Student: The target is the DUF4248 domain-containing protein from Bacteroides graminisolvens, with this sequence: MTNKTQVTEHLSGCLPIKKIAAMFFPYYCTSRPQIKALHQKINENTNLAQRLSDAGFQATSTWLTPQQIALIFEEWGDPNSYNLKNHTNR

The starting minibinder is: SARAARRELRELFGGSGDMTDSLIDVLTEYERRSKSPSDRRMARFYRRKVEAAKAAGVKVGPDDFNLLELSQLIEIKRRLEAAQ

Computed backbone of the complex, before any changes:
């Protein structure tokens, strides 16, 4: 029996939900409020919530598939404000 | 939608595409008034980013934010207006 981590790494592009939550809510200190905020913002957007559910997302999910990640990024855009970073880095 | 959120943010901040000074003022006030450490941290994070853009001579507007950031800024502005 392969462990869950090895299977996920073999599937390529699956990421822990806490990693995605940290990308969108970097100003919180720990994973719990970051994950809570991620779920809250998903639930506030009924279209995104439905699309994620159709792609297999559940409230108990601890990993996100590449399809689920893509849906989130398509809906919200880049998790950081790259436009401000690009301006200040020039 | 991001387009609708950008329009709403622009209207809340007086309709100008250049919101740099008004964003700094609003985020400063929210950081001062909020009793939530998490909200204060979030407001400080965005204020510092807008201040850095201003120091670089860059005007900041609604197009510089993703949908989550737009919704947070809209909520902050509405909370401040409700308290006045």
């Amino acid at each position: 029996m392969t462990n869950k981590t090895q299977v996920t790494e073999h599937l390529s592009g699956c990421l822990p939900i806490k990693k995605i939550a940290a990308m969108f809510f970097p100003y919180y200190c720990t994973s719990r409020p970051q994950i809570k905020a991620l779920h809250q913002k998903i639930n506030e957007n009924t279209n995104l919530a439905q699309r994620l559910s159709d792609a297999g997302f559940q409230a108990t999910s601890t990993w996100l598939t590449p399809q689920q990640i893509a849906l989130i990024f398509e809906e919200w855009g880049d998790p950081n404000s790259y436009n401000l970073k690009n301006h200040t880095n020039r | 939608s991001a387009r609708a959120a950008r329009r709403e943010l622009r209207e809340l901040f007086g309709g100008s595409g250049d919101m740099t000074d008004s964003l700094i003022d609003v985020l400063t006030e929210y950081e001062r008034r909020s009793k939530s450490p998490s909200d204060r941290r979030m407001a400080r994070f965005y204020r510092r980013k807008v201040e850095a853009a201003k120091a670089a001579g860059v005007k900041v507007g609604p197009d510089d934010f993703n949908l989550l950031e737009l919704s947070q800024l809209i909520e902050i502005k509405r909370r401040l207006e409700a308290a006045q």

Tutor: None of these binders has been made or assayed, so every structure and every effect on binding is a prediction.

Student: The binder's M42, on helix 3, rests against the target's Y27. What does M42Y do?

Tutor: Predicted affinity rises sharply, and this variant becomes the parent. Y42 keeps the contact with Y27, though the binder's R41 leaves target C29. A broad aromatic ring probably suits that tyrosine better than a flexible methionine does.

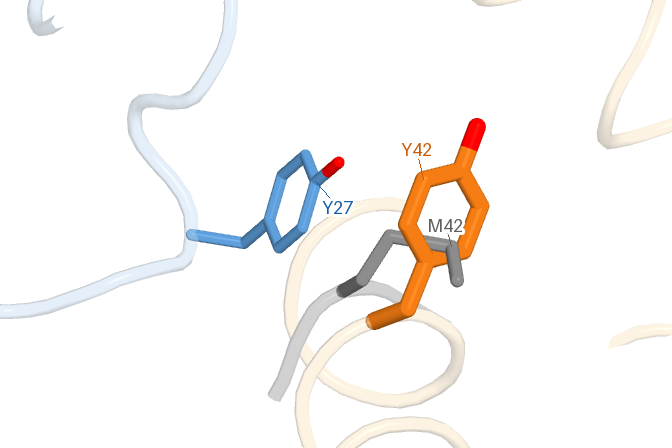
M42Y beside target Y27, with the old side chain gray, the new one orange and the target blue. Dashes in these pictures mark polar contacts in a single prediction; the text goes by what most predictions agree on, which may be fewer bonds.

Student: What about R6M/F65A? R6 on helix 1 touches target Y82, and F65 in the loop before helix 4 touches target L84.

Tutor: It ranks far worse, with no reliable binding pose. Losing the ring may leave a hollow, but removing the arginine could matter too.

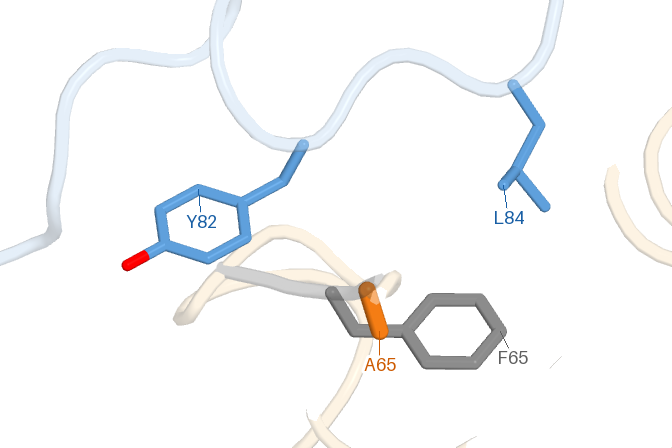
F65A overlaid on the parent's pose, near target Y82 and L84.

Student: V60, in the same loop, only grazes target L84. How does V60L fare?

Tutor: Computed binding goes down. L60 reaches target Y82, but the binder shifts, and its K49, D64 and F65 all leave L84. The new contact apparently doesn't repay those losses.

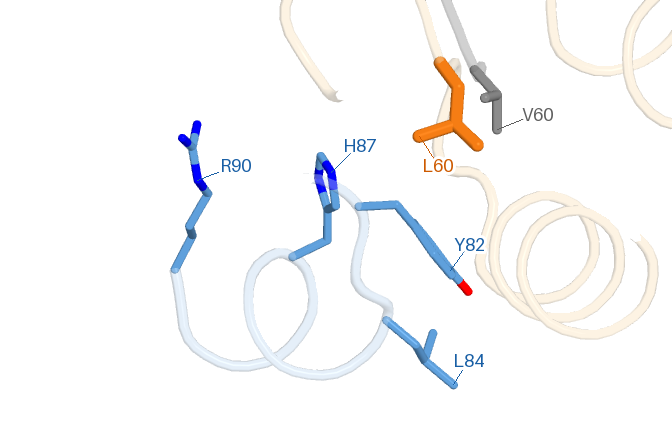
V60L with target Y82, L84, H87 and R90.

Student: Y42L/D63Q changes the ring lying against target Y27 and a loop aspartate that brushes target Y82. What happens?

Tutor: The pair is expected to hurt a great deal. L42 still meets Y27, Q63 has no lasting contact, and the binder's R41 trades Y27 for C29. That fits an aromatic preference at 42, though D63Q may share the blame.

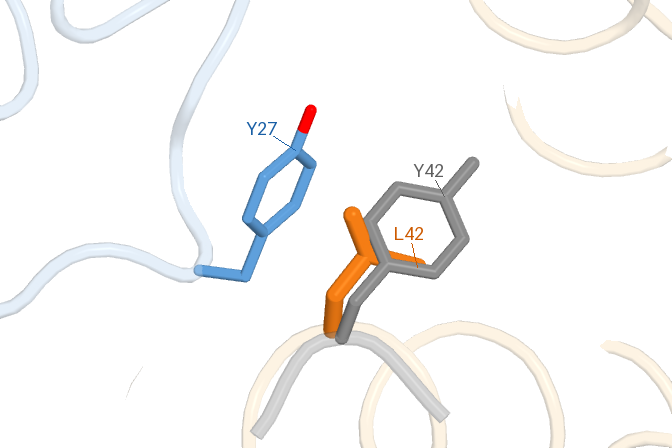
Y42L next to target Y27.

Student: K49 on helix 3 leans on target L84. What comes of K49S?

Tutor: Predicted affinity falls. Serine scarcely reaches target Y82 and L84, so lysine's long hydrocarbon stem was probably providing useful packing.

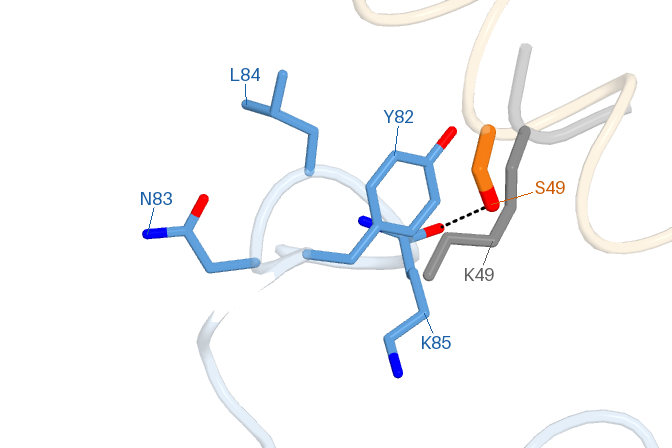
K49S with target Y82, N83, L84 and K85.

Student: And F65Y, adding a hydroxyl to the ring that touches target L84?

Tutor: That is predicted to be very damaging. Y65 makes only a glancing contact with target Y82, and the binder's K49 loses L84. The site may lack room or a polar partner for the hydroxyl.

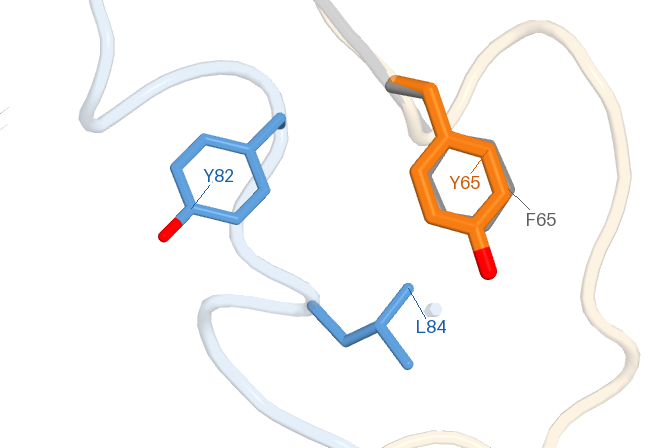
F65Y near target Y82 and L84.

Student: F45 on helix 3 covers target P26 and Y27, while N66 in the loop touches target Y82. How does F45M/N66L rank?

Tutor: Far worse, and no dependable pose emerges. The variant gives up both a flat ring and an amide able to hydrogen-bond, and either loss could be responsible.

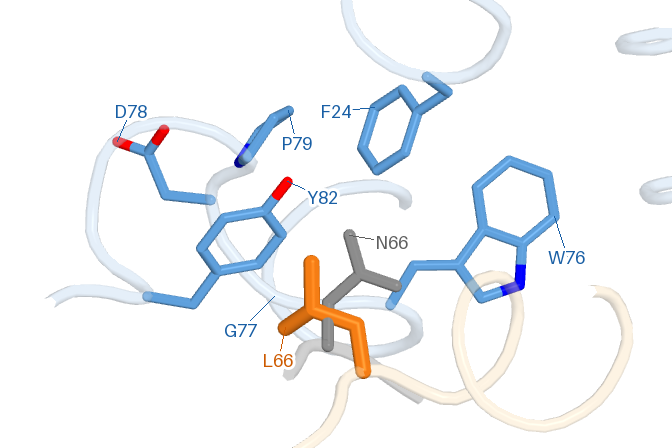
N66L with target F24, W76, G77, D78, P79 and Y82.

Student: L68 on helix 4 nestles among target F24, F25, K41 and W76. What is the effect of L68V?

Tutor: Computed binding drops steeply. V68 keeps F25, K41 and W76 but loses F24, which the binder's N66 now touches. Valine is probably too short to fill this largely aromatic pocket.

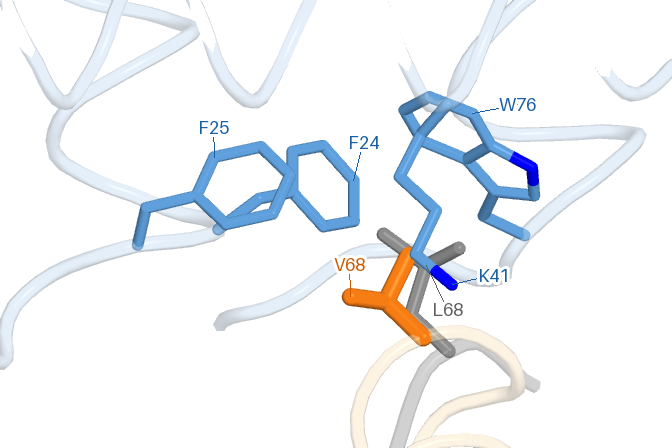
L68V among target F24, F25, K41 and W76.

Student: What if F45K replaces the ring over target P26 and Y27?

Tutor: It is expected to hurt badly, and the binder finds no convincing pose. Proline and tyrosine both pack well against aromatic faces, so a flexible, charged lysine is likely a poor substitute.

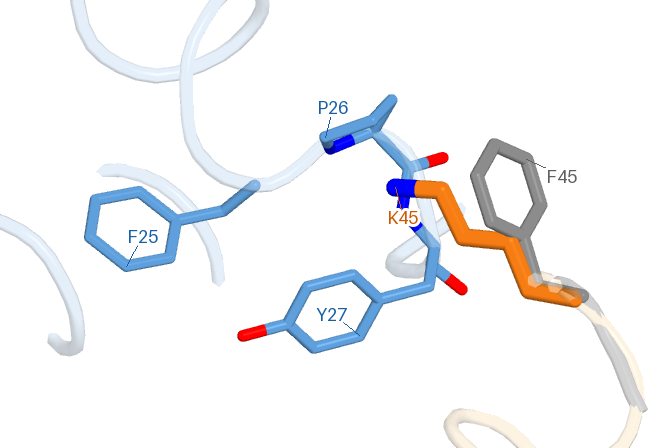
F45K superimposed on the parent's pose, by target F25, P26 and Y27.

Student: K59 in the loop has no stable contact with the target. What about K59R?

Tutor: It is predicted to be tolerated, with little change, so the parent stays. Arginine keeps the positive charge and forms no stable contact either.

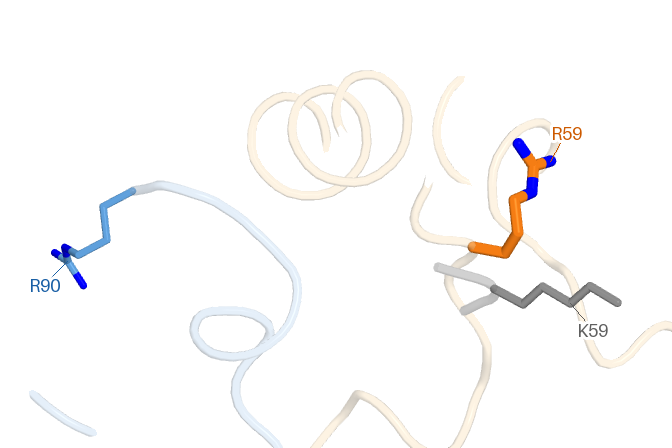
K59R with target R90.

Student: How does V60N do, in place of the valine skimming target L84?

Tutor: It ranks worse. N60 hydrogen-bonds to target Y82, but the binder moves, and its K49, D64 and F65 come away from L84. Leucine brought the same losses, suggesting that valine's compact shape matters in this parent.

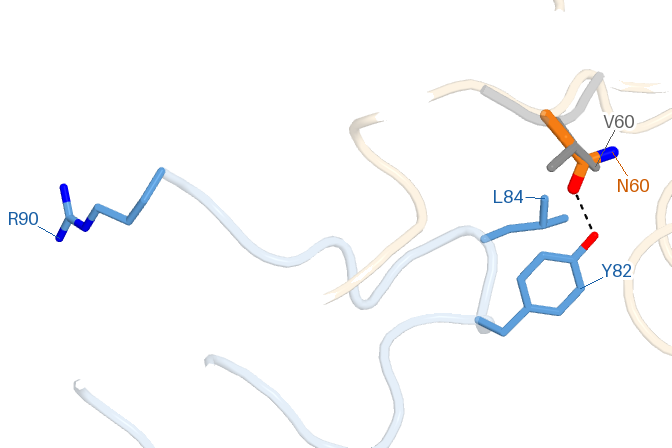
V60N with target Y82, L84 and R90.

Student: N66S shortens the loop residue that touches target Y82. What is predicted?

Tutor: A large fall in predicted affinity. S66 still touches Y82, but the binder's L68 loses target K41. Asparagine may help position the start of helix 4, though the contacts explain little of so large an effect.

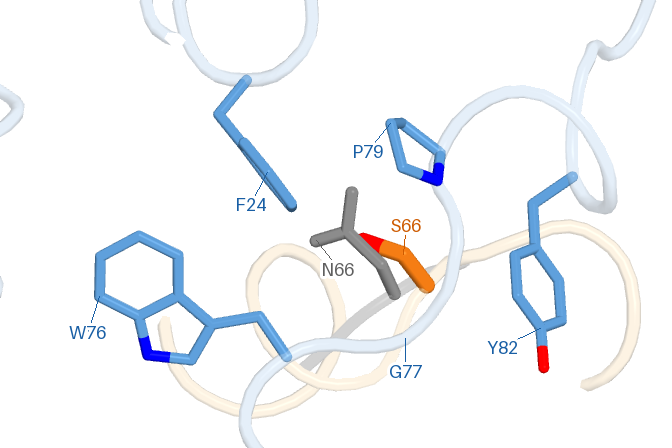
N66S with target F24, W76, G77, P79 and Y82.

Student: L67 on helix 4 lies against target W76, and their backbones share a hydrogen bond. L68 occupies the pocket beside it. What does L67F/L68A do?

Tutor: This variant ranks much worse and has no trustworthy pose. Alanine would leave the pocket emptier than valine did, although the bulkier F67 could also interfere.

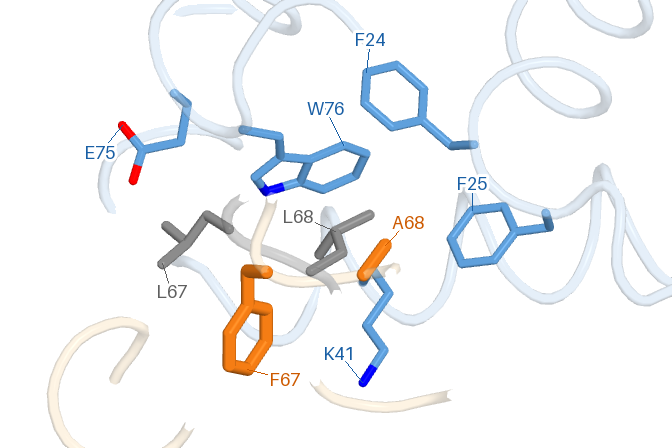
L67F/L68A with target F24, F25, K41, E75 and W76.

Student: Y46 on helix 3 also contacts target Y27. What happens with Y46H?

Tutor: It is predicted to be severely damaging, leaving the pose uncertain. Histidine is aromatic too, but its smaller, more polar ring presumably cannot replace tyrosine's packing.

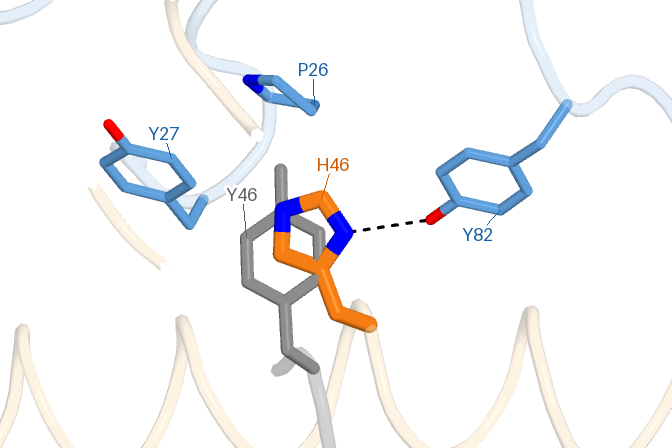
Y46H near target P26, Y27 and Y82.

Student: And F45K/D64S? F45 covers target P26 and Y27, and D64 in the loop touches target L84.

Tutor: Computed binding goes far down, with no credible pose. F45K did that alone, so we learn little about D64S.

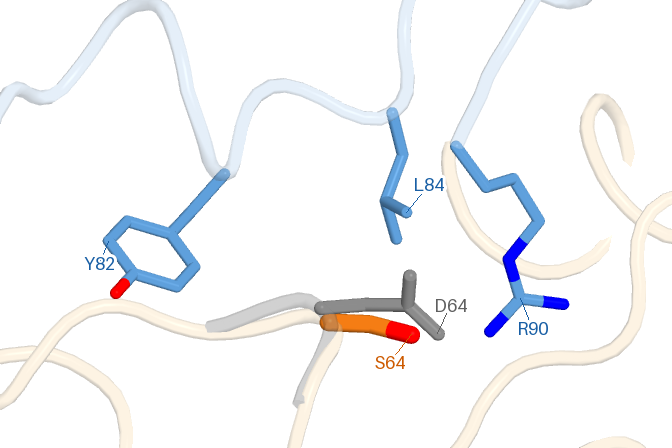
D64S laid over the parent's pose, with target Y82, L84 and R90.

Student: What about D64N, at that aspartate beside target L84?

Tutor: It is expected to help, and it joins M42Y in the parent. N64 retains the L84 contact. A neutral amide may sit more comfortably than a charge beside leucine, though the contacts themselves show no reason for the gain.

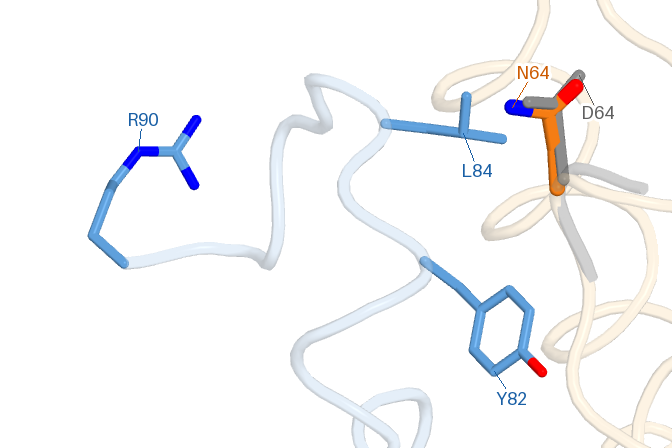
D64N with target Y82, L84 and R90.

Student: V50 on helix 3 has no lasting target contact, and F65 touches target L84. How does V50L/F65L compare?

Tutor: Predicted affinity rises, and both mutations are carried forward. The pose shifts so that L50 and L65 pack against target Y82, joined by the binder's K49, A53 and V60. Meanwhile the binder's R6 loses a hydrogen bond to Y82, and N64 leaves L84. A nonpolar cradle around Y82 plausibly explains the gain, but neither mutation can be credited alone.

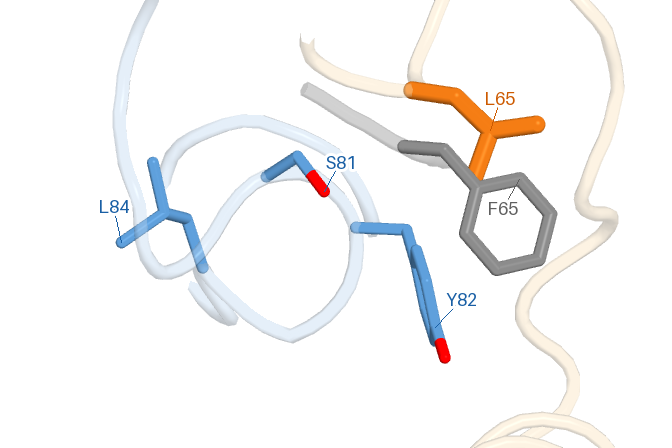
F65L with target S81, Y82 and L84.

Student: K54 on helix 3 makes no regular target contact, while L67 both packs against and hydrogen-bonds to target W76. What about K54L/L67V?

Tutor: It ranks about level with the parent, which is kept. L54 doesn't engage the target, and V67 preserves both interactions with W76. The hydrogen bond uses the backbone, which may explain why a smaller side chain is tolerated.

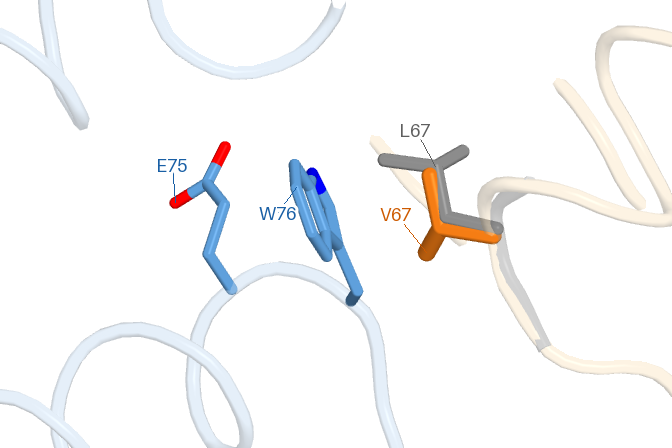
L67V beside target E75 and W76.

Student: What does Y46L do to the tyrosine facing target Y27?

Tutor: It is expected to hurt considerably. L46 loses Y27 and just brushes target Y82. The binder's K49 gains a hydrogen bond to the target's P79 backbone, and its E69 switches its bond from target S81 to Y82, while N66 loses its bond to the target's D78 backbone. As with histidine, the replacement seems unable to stand in for the large ring.

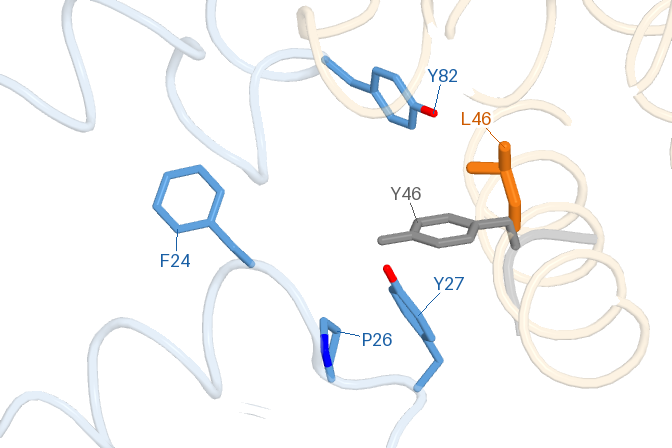
Y46L with target F24, P26, Y27 and Y82.

Student: Which design comes out best overall?

Tutor: The one carrying M42Y/V50L/D64N/F65L, which ranks far better than the start and has a confidently predicted interface. Its sequence is: SARAARRELRELFGGSGDMTDSLIDVLTEYERRSKSPSDRRYARFYRRKLEAAKAAGVKVGPDNLNLLELSQLIEIKRRLEAAQ

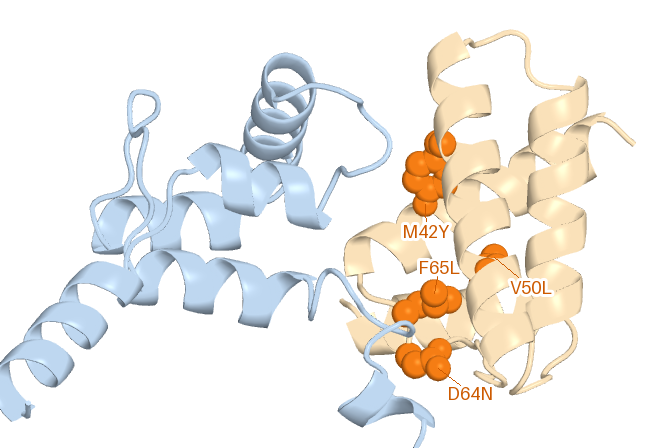
The final complex, with the target pale blue, the binder pale orange and the mutated side chains as orange spheres.

Student: So what does this target want from a binder?

Tutor: The predictions favor large aromatic rings on helix 3: the binder's Y42, F45 and Y46 against target Y27, with F45 also covering P26. On helix 4, they favor a full-length leucine at 68 in the pocket of target F24, F25, K41 and W76. Position 67 supplies a backbone hydrogen bond to W76 and appears to accept leucine or valine.

Around target Y82, they favor mostly nonpolar packing from the binder's L50, A53, V60, L65 and the stem of K49, with neutral asparagine rather than aspartate at 64. Asparagine is also preferred at 66, where it bonds to the target's D78 backbone in the best design.

They argue against lysine at 45, smaller side chains at 46, 49, 66 or 68, tyrosine at 65, and leucine or asparagine at 60, although several of these were tried only before the pose shifted around Y82. A new contact or hydrogen bond is not expected to help much if it costs the packing already in place.